# Tuning a helical minibinder against a Mesoplasma PTS EIIA domain

The target, a PTS EIIA type-1 domain-containing protein from Mesoplasma: MMFIKQNRAIKIYAPADGSILDLSAISNSSIKEIIAKEGFVLQTLKHSFVSPISGKIVMILKTKRAYKIKTKAGIQMLLFLVLEDNHWKIDKFVSNTENGKKVKALRTLCDISLKKNKTDLKEEIDQIINVPILLTNVNEKTLKILKFGEVKKGDLVAILK

The starting binder, 63 residues long: SEEEREEKREEFRDIVEILRDEYPEIISGNLSPEEREKAEKKYKRLLKKEKKKFKKEMKELEQ

Co-folded model of the target and the binder:
């Protein structure tokens, strides 16, 4: 039997303050069905997101709403920004990286810019944003979610080993 | 409004692009011809489902 050396668990951090929910929180059934392996959802009111993992950017949607990150171990992670309801207050999604670039966990990945609409600045209700963090290739590793519920940006929330 | 319709179009295009990007992952590995056919049917079914959902949502946004 080959003796397996200690493998470093791949650490996954919360990209913003919020609440960790399981995959049942994904509203789009096609996304859920096609990526039915491993993942979780961060539900947040924040508009700035750090990368939950270190790796290389291998896909960014033209809209900047999704990012695919590939680790050295070949793990692929899709981070997607999903607005629950009325998102007419969103001006644009801003990437702080580009395809082919390396990213480090806990470094700013992307931001959401809000429209400066005079009619509702004081009444601006925090927009609920769901952030599915989906592992589309896990290389036979298993995702272990360490905590559901309330988290702070940068908390260790899951490991892949 | 036209803004709402355009936002729905962008959402639809995003979902479709994600599905297309994930399709190679679905068919990766040593699939038999039957397994590959099933994966392709699944992918096509999901695309049709999203198109149907999009058309319904656009109708609901009409004046």

The site on the target spans a helical stretch from Ser29 to Ile35, strands bearing Met59, Lys68, Gln76, Leu78 and Phe80, and loops bearing Asn28, Leu61, Thr63 and Arg65. The binder faces it with two helices. All structures and outcomes here are computed rather than measured, with each effect judged by comparing the scores of predicted interfaces.

## Trial 1

What happens on changing binder aspartate 14 to phenylalanine, isoleucine 15 to tyrosine and leucine 46 to tyrosine?

Result: The variant ranks far worse than the starting design, and no reliable pose emerges. Asp14 loses the means to hydrogen-bond to target Thr63 and pair with Arg65. The tyrosines may also crowd target Ile31 and Ile34.

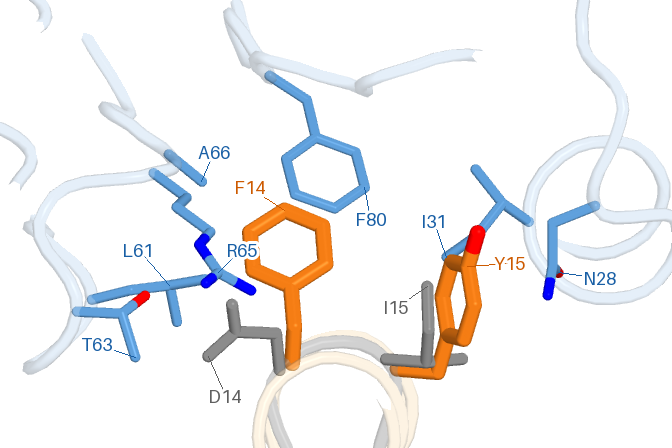
Aspartate 14 to phenylalanine and isoleucine 15 to tyrosine, overlaid on the earlier pose near target Ile31, Thr63 and Arg65, with old side chains gray, new ones orange and target residues blue. Here and below, any dashes link polar atoms that lie close in one sampled model; only those that persist from model to model count as bonds in the text.

## Trial 2

How does the binder fare with glutamate 11 to aspartate and aspartate 14 to methionine?

Result: It is inferior by the score. Met14 lies against target Leu61, Arg65 and Phe80, but gives up the hydrogen bond and salt bridge. Asp11 trades target His87 for a salt bridge to Arg65, apparently without making up the loss.

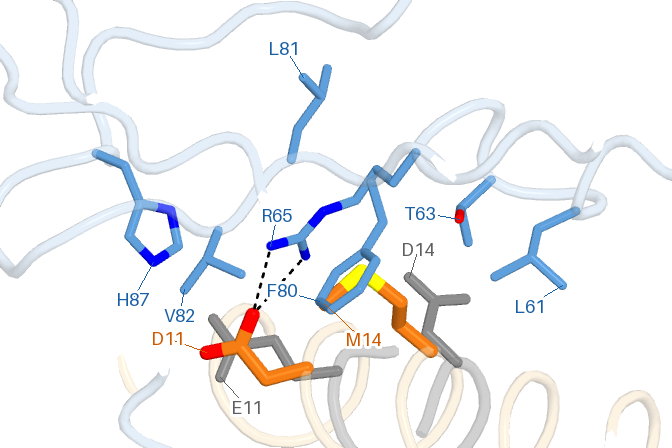
Aspartate 14 to methionine and glutamate 11 to aspartate, with target Thr63, Arg65, Phe80 and His87.

## Trial 3

What follows from binder aspartate 14 to methionine, glutamate 17 to tryptophan and glutamate 22 to alanine?

Result: The design ranks worse. Trp17 spreads across target Met59, Leu61, Leu78 and Phe80, and the pose moves. However, Met14 and Ala22 drop the salt bridges to target Arg65 and Lys68, which may outweigh the added packing.

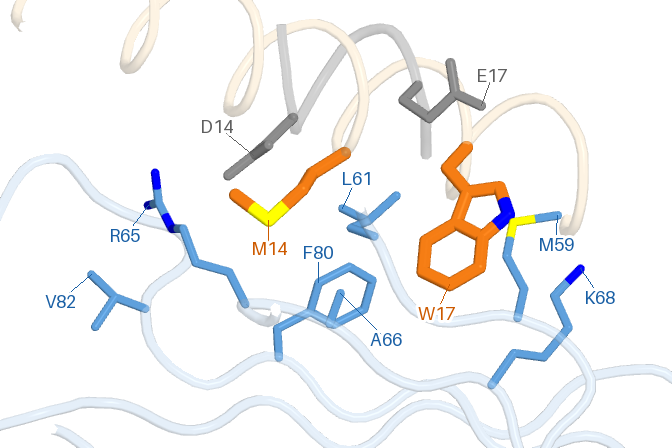
Aspartate 14 to methionine and glutamate 17 to tryptophan, with target Met59, Leu61, Arg65 and Phe80.

## Trial 4

What is the effect of binder glutamate 11 to alanine and glutamate 25 to lysine?

Result: The ranking is about level, so the starting design stays. Ala11 loses the hydrogen bond to target His87, while Lys25 swaps target Gln76 for the backbone of Thr136. Neither original bond appears essential.

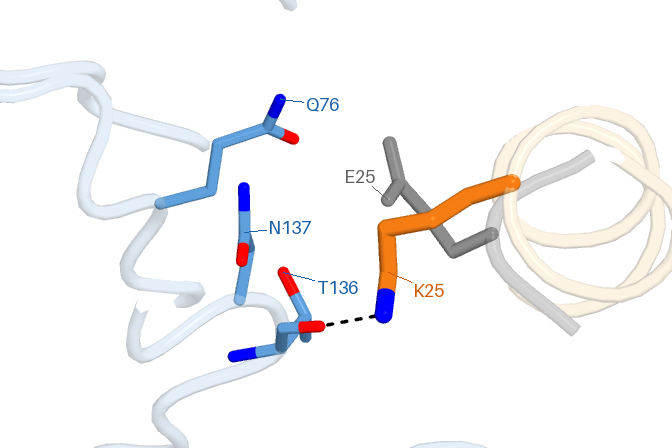
Glutamate 25 to lysine, with target Gln76, Thr136 and Asn137.

## Trial 5

How do binder glutamate 4 to lysine, glutamate 11 to leucine and lysine 51 to tyrosine perform together?

Result: The variant is superior by the score, and all three replacements carry forward. Leu11 exchanges the bond to target His87 for packing against Arg65 and Leu83. Positions 4 and 51 make no lasting target contact, so nonpolar packing at 11 is a plausible explanation, though it is not tested alone.

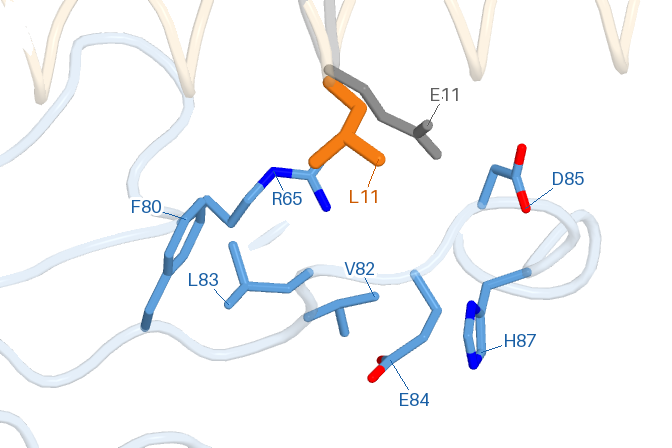
Glutamate 11 to leucine, with target Arg65, Leu83 and His87.

## Trial 6

What comes of binder leucine 19 to proline and leucine 46 to arginine?

Result: This ranks far worse than the best design so far, with no dependable placement on the target. Both leucines had rested on target Ser30 and Ile34. Proline probably disrupts the first helix, and arginine brings charge to a largely nonpolar contact.

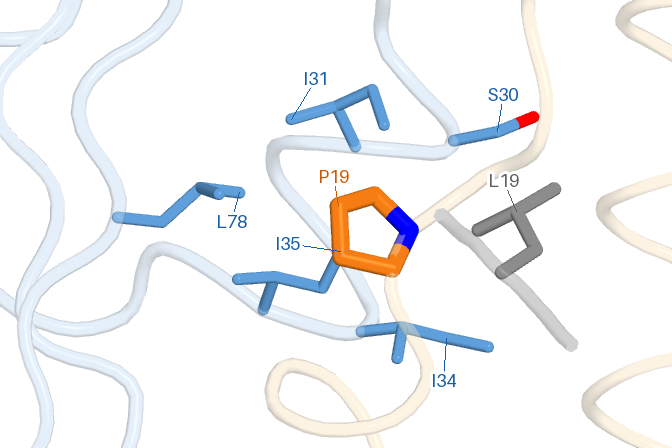
Leucine 19 to proline, overlaid on the earlier pose near target Ser30, Ile31 and Ile34.

## Trial 7

Where do binder glutamate 10 to arginine and aspartate 21 to tryptophan leave the design?

Result: The score is essentially unchanged, and neither is kept. Arg10 leaves target Arg65 for the backbone of Asp91, while binder Glu7 takes over the salt bridge. Trp21 gives up target Lys68 but covers Met59, Leu61 and Leu78. Gains and losses seem to cancel.

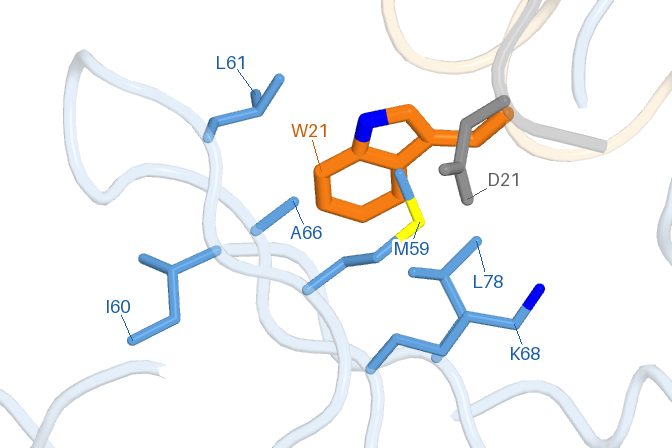
Aspartate 21 to tryptophan, with target Met59, Leu61, Lys68 and Leu78.

## Trial 8

What do binder lysine 8 to arginine and lysine 42 to arginine do?

Result: The variant ranks about the same and is not adopted. Arg8 preserves the salt bridge to target Asp85, while Arg42 only grazes target Glu33, on which the lysine had rested. Both retain their positive charge, which may explain the lack of effect.

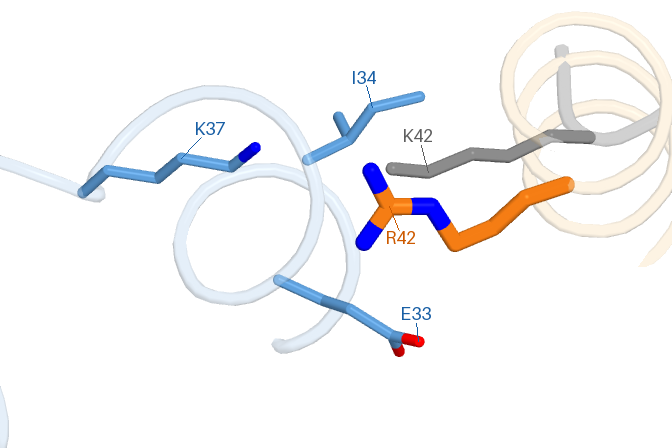
Lysine 42 to arginine, with target Glu33, Ile34 and Lys37.

## Trial 9

How does the design respond to binder lysine 4 to glutamate and leucine 46 to phenylalanine?

Result: It is far inferior by the score. Phe46 still meets target Ser30 and Ile34, but binder Lys42 and Arg45 lose target Glu33. The ring may push the second helix away, although reverting position 4 could matter even without steady contact.

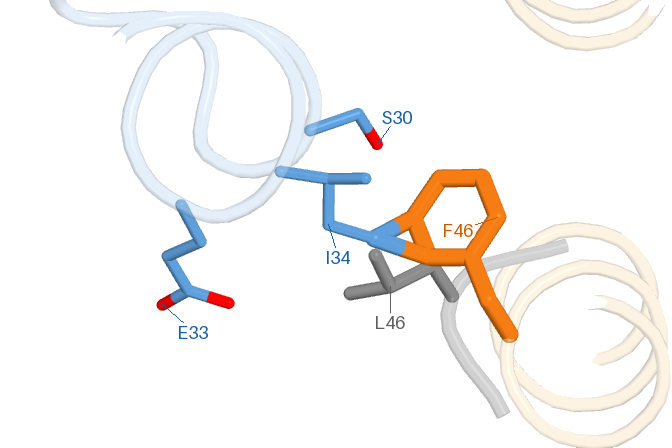
Leucine 46 to phenylalanine, with target Ser30, Glu33 and Ile34.

## Trial 10

What happens with binder lysine 8 to asparagine and leucine 19 to phenylalanine?

Result: The pair ranks worse. Neutral Asn8 loses the salt bridge to target Asp85. Phe19 adds target Ile31 to its contacts with Ser30 and Ile34, but binder Ile18 loses Ile31, suggesting that the ring displaces a neighbour.

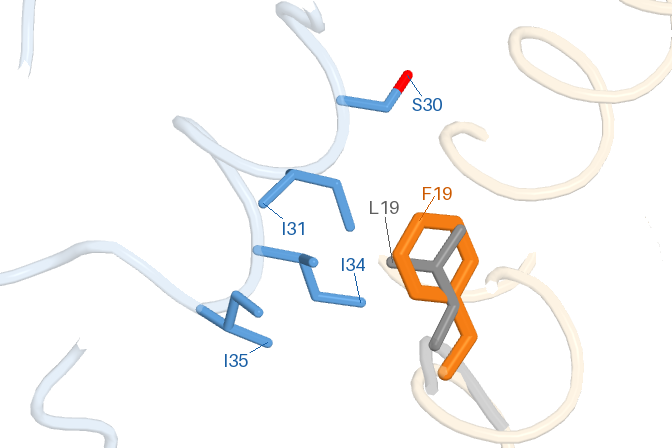
Leucine 19 to phenylalanine, with target Ser30, Ile31 and Ile34.

## Trial 11

What is the outcome of binder lysine 49 to arginine and glutamate 50 to tyrosine?

Result: By the score, the variant is inferior. Arg49 leaves target Ser29 to pair with Glu33, while binder Arg45 loses that same partner. Tyr50 trades hydrogen bonds to target Asn28 and Ser30 for packing on Ser30 and Ile34, where its bulk may fit poorly.

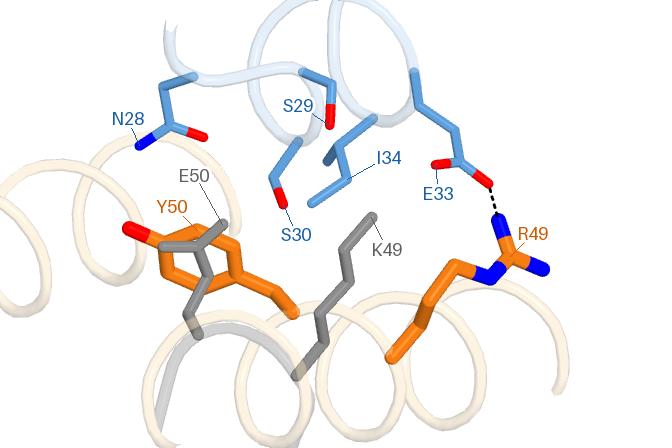
Glutamate 50 to tyrosine and lysine 49 to arginine, with target Asn28, Ser29, Ser30, Glu33 and Ile34.

## Trial 12

How do binder glutamate 25 to leucine and glutamate 50 to arginine fare?

Result: They rank worse. Leu25 cannot hydrogen-bond to target Gln76 and only brushes it. Arg50 keeps the bond to target Ser30 but loses Asn28. Binder Ile18 and Leu19 also shed contacts with the target helix, hinting at a looser fit.

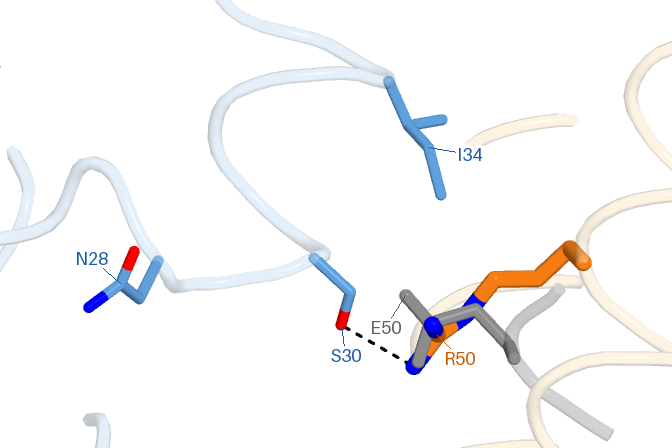
Glutamate 50 to arginine, with target Asn28, Ser30 and Ile34.

## Trial 13

What follows from binder isoleucine 18 to tryptophan and isoleucine 26 to tryptophan?

Result: The design is far inferior by the score, and its pose is uncertain. Ile18 had nestled among target Ile31, Ile35, Leu61, Leu78 and Phe80, and Ile26 had touched Ile34. Tryptophan is probably too large for at least one of these spaces.

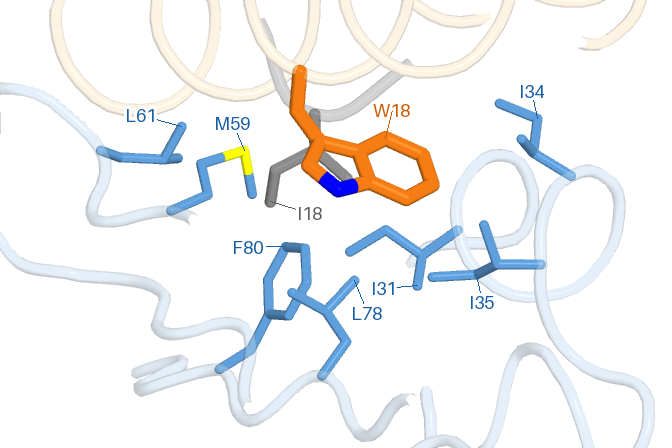
Isoleucine 18 to tryptophan, with target Ile31, Ile35, Leu61, Leu78 and Phe80.

## Trial 14

What comes of binder isoleucine 15 to methionine and glutamate 50 to alanine?

Result: The ranking is worse. Met15 reaches beyond target Ile31 to Ser30, Ile34 and Ile35, while Ala50 forfeits the bonds to Asn28 and Ser30. The binder repositions, and its Leu11, Ile18 and Leu19 lose contacts. Either replacement could be responsible.

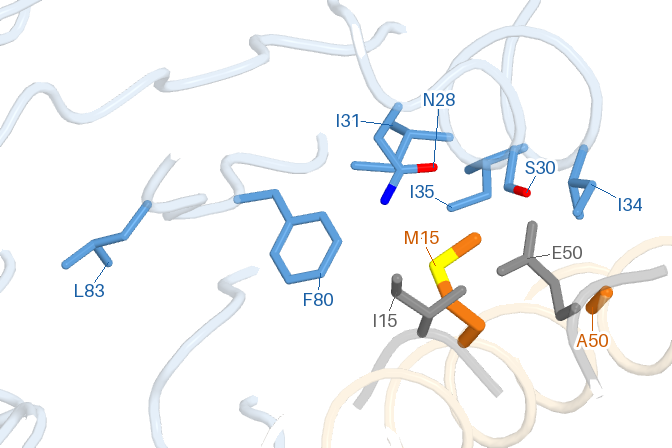
Isoleucine 15 to methionine and glutamate 50 to alanine, with target Asn28, Ser30, Ile31, Ile34 and Ile35.

## Trial 15

How does the binder do with aspartate 14 to glutamate and lysine 53 to serine?

Result: It ranks far worse. Glu14 keeps the bonds to target Thr63 and Arg65, but the pose moves and binder Glu10 and Leu11 lose Arg65. The longer side chain may alter the spacing. Ser53 also loses a faint contact with target Asn28, so the cause remains open.

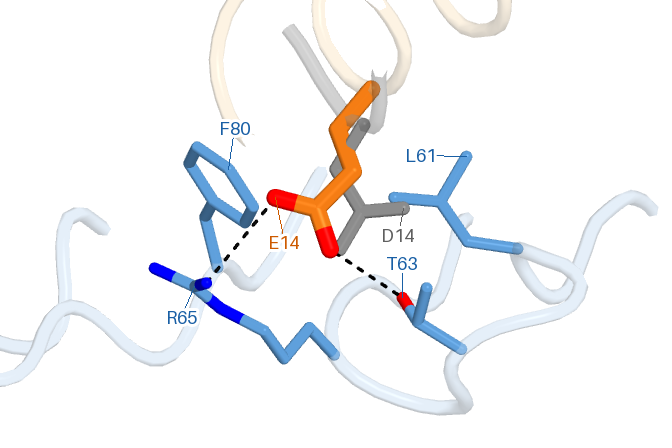
Aspartate 14 to glutamate, with target Leu61, Thr63, Arg65 and Phe80.

## Trial 16

What is the effect of binder glutamate 7 to aspartate and alanine 39 to glutamate?

Result: The design is superior by the score, and both replacements carry forward. Position 7 only skims target Trp88 before and after, and position 39 has no lasting target contact. Binder Leu19 gains target Ile31 and Ile35, but the replaced residues' own contacts do not explain the improvement.

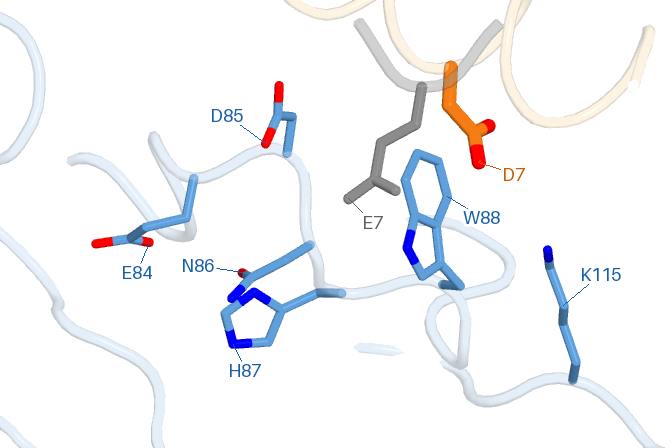
Glutamate 7 to aspartate, with target Asn86, Trp88 and Lys115.

## Trial 17

What happens on changing binder isoleucine 18 to phenylalanine, lysine 42 to arginine and glutamate 57 to lysine?

Result: The variant ranks far worse, with no trustworthy pose. Lys42 had bonded to the backbone of target Glu33, and Glu57 had sat near the like-charged target Asp85. Arg42 was tolerated in trial 8, so suspicion falls more on crowding by Phe18 near target Leu61, Leu78 and Phe80, though Lys57 is not excluded.

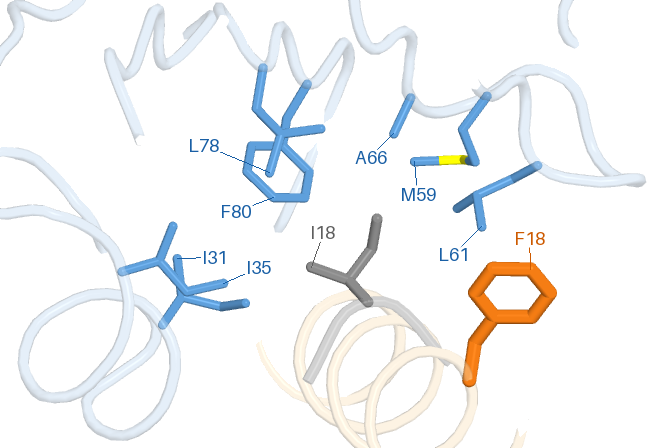
Isoleucine 18 to phenylalanine, overlaid on the earlier pose near target Met59, Leu61, Leu78 and Phe80.

## Trial 18

Where do binder proline 24 to glycine and glutamate 50 to alanine leave the design?

Result: It ranks better, and both are kept. Ala50 gives up the bonds to target Asn28 and Ser30, and position 24 has no steady contact either way. In the shifted pose, binder Leu11 reaches target Phe80, and Ile15 gains Ser30 and Ile35. Ala50 also appeared in the inferior trial 14, so any benefit from it seems to depend on context.

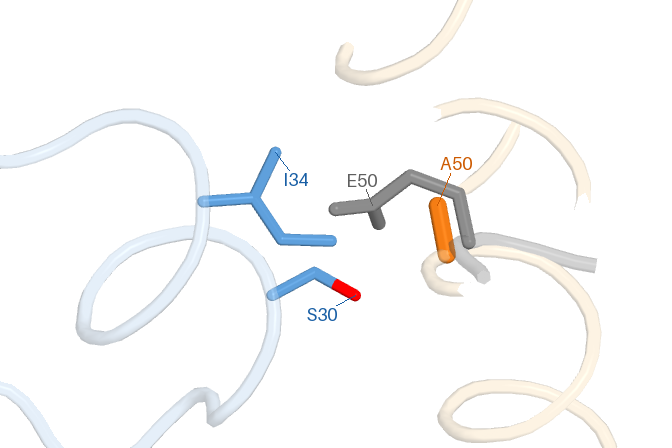
Glutamate 50 to alanine, with the old binder overlaid on the new pose beside target Ser30 and Ile34.

## Trial 19

How do binder aspartate 14 to threonine, aspartate 21 to tryptophan and lysine 49 to tryptophan perform?

Result: They are far inferior by the score. Thr14 loses the bonds to target Thr63 and Arg65. Trp21 keeps target Met59 but loses Lys68, and Trp49 adds target Glu33 to its contact with Ile34. Since Trp21 was tolerated in trial 7, losing Asp14 is a likelier cause, although Trp49 may contribute.

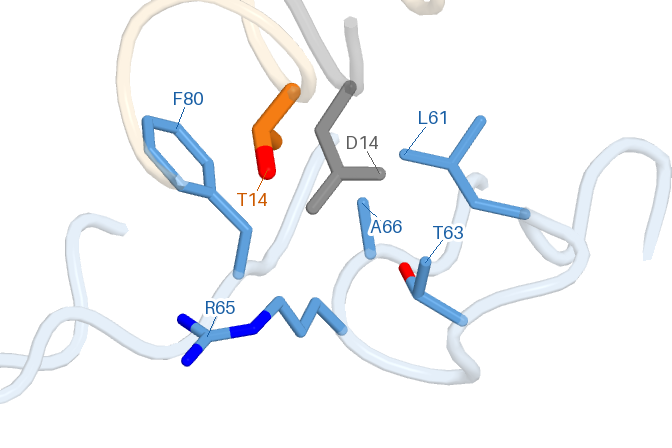
Aspartate 14 to threonine, with target Leu61, Thr63, Arg65 and Phe80.

## The overall best design

The best design comes from trial 18: SEEKREDKRELFRDIVEILRDEYGEIISGNLSPEEREKEEKKYKRLLKKAYKKFKKEMKELEQ

It carries the replacements from trials 5, 16 and 18: Lys4, Asp7, Leu11, Gly24, Glu39, Ala50 and Tyr51. It ranks far better than the start, and its interface is predicted with confidence.

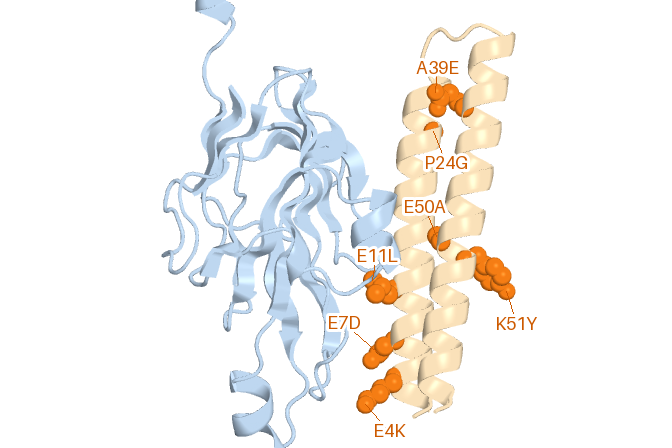
The whole final complex, with the target pale blue, the binder pale orange and the side chains that differ from the start as orange spheres.

## What this target wants from a binder

The predictions favor a core of medium-sized aliphatic side chains. Binder Ile18 sits among target Ile35, Leu61, Leu78 and Phe80, Ile15 covers Ile31 and Ile35, and Leu19 and Leu46 meet Ile34. Leu11 extends this surface to target Arg65 and Phe80.

Beside that core, they favor aspartate at binder position 14, bonded to target Thr63 and Arg65. Every variant replacing it ranks worse, even with glutamate, though always alongside other replacements. At the rim, binder Asp21 and Glu25 pair with target Lys68, and binder Lys53 with target Glu33. Positions 21 and 25 appear more forgiving, and alanine can serve at 50.

The predictions argue against aromatic rings at binder positions 15, 18, 19 and 46, proline at 19 and arginine at 46, though none is tested alone. They favor a close fit by compact side chains over extra contacts bought with bulk.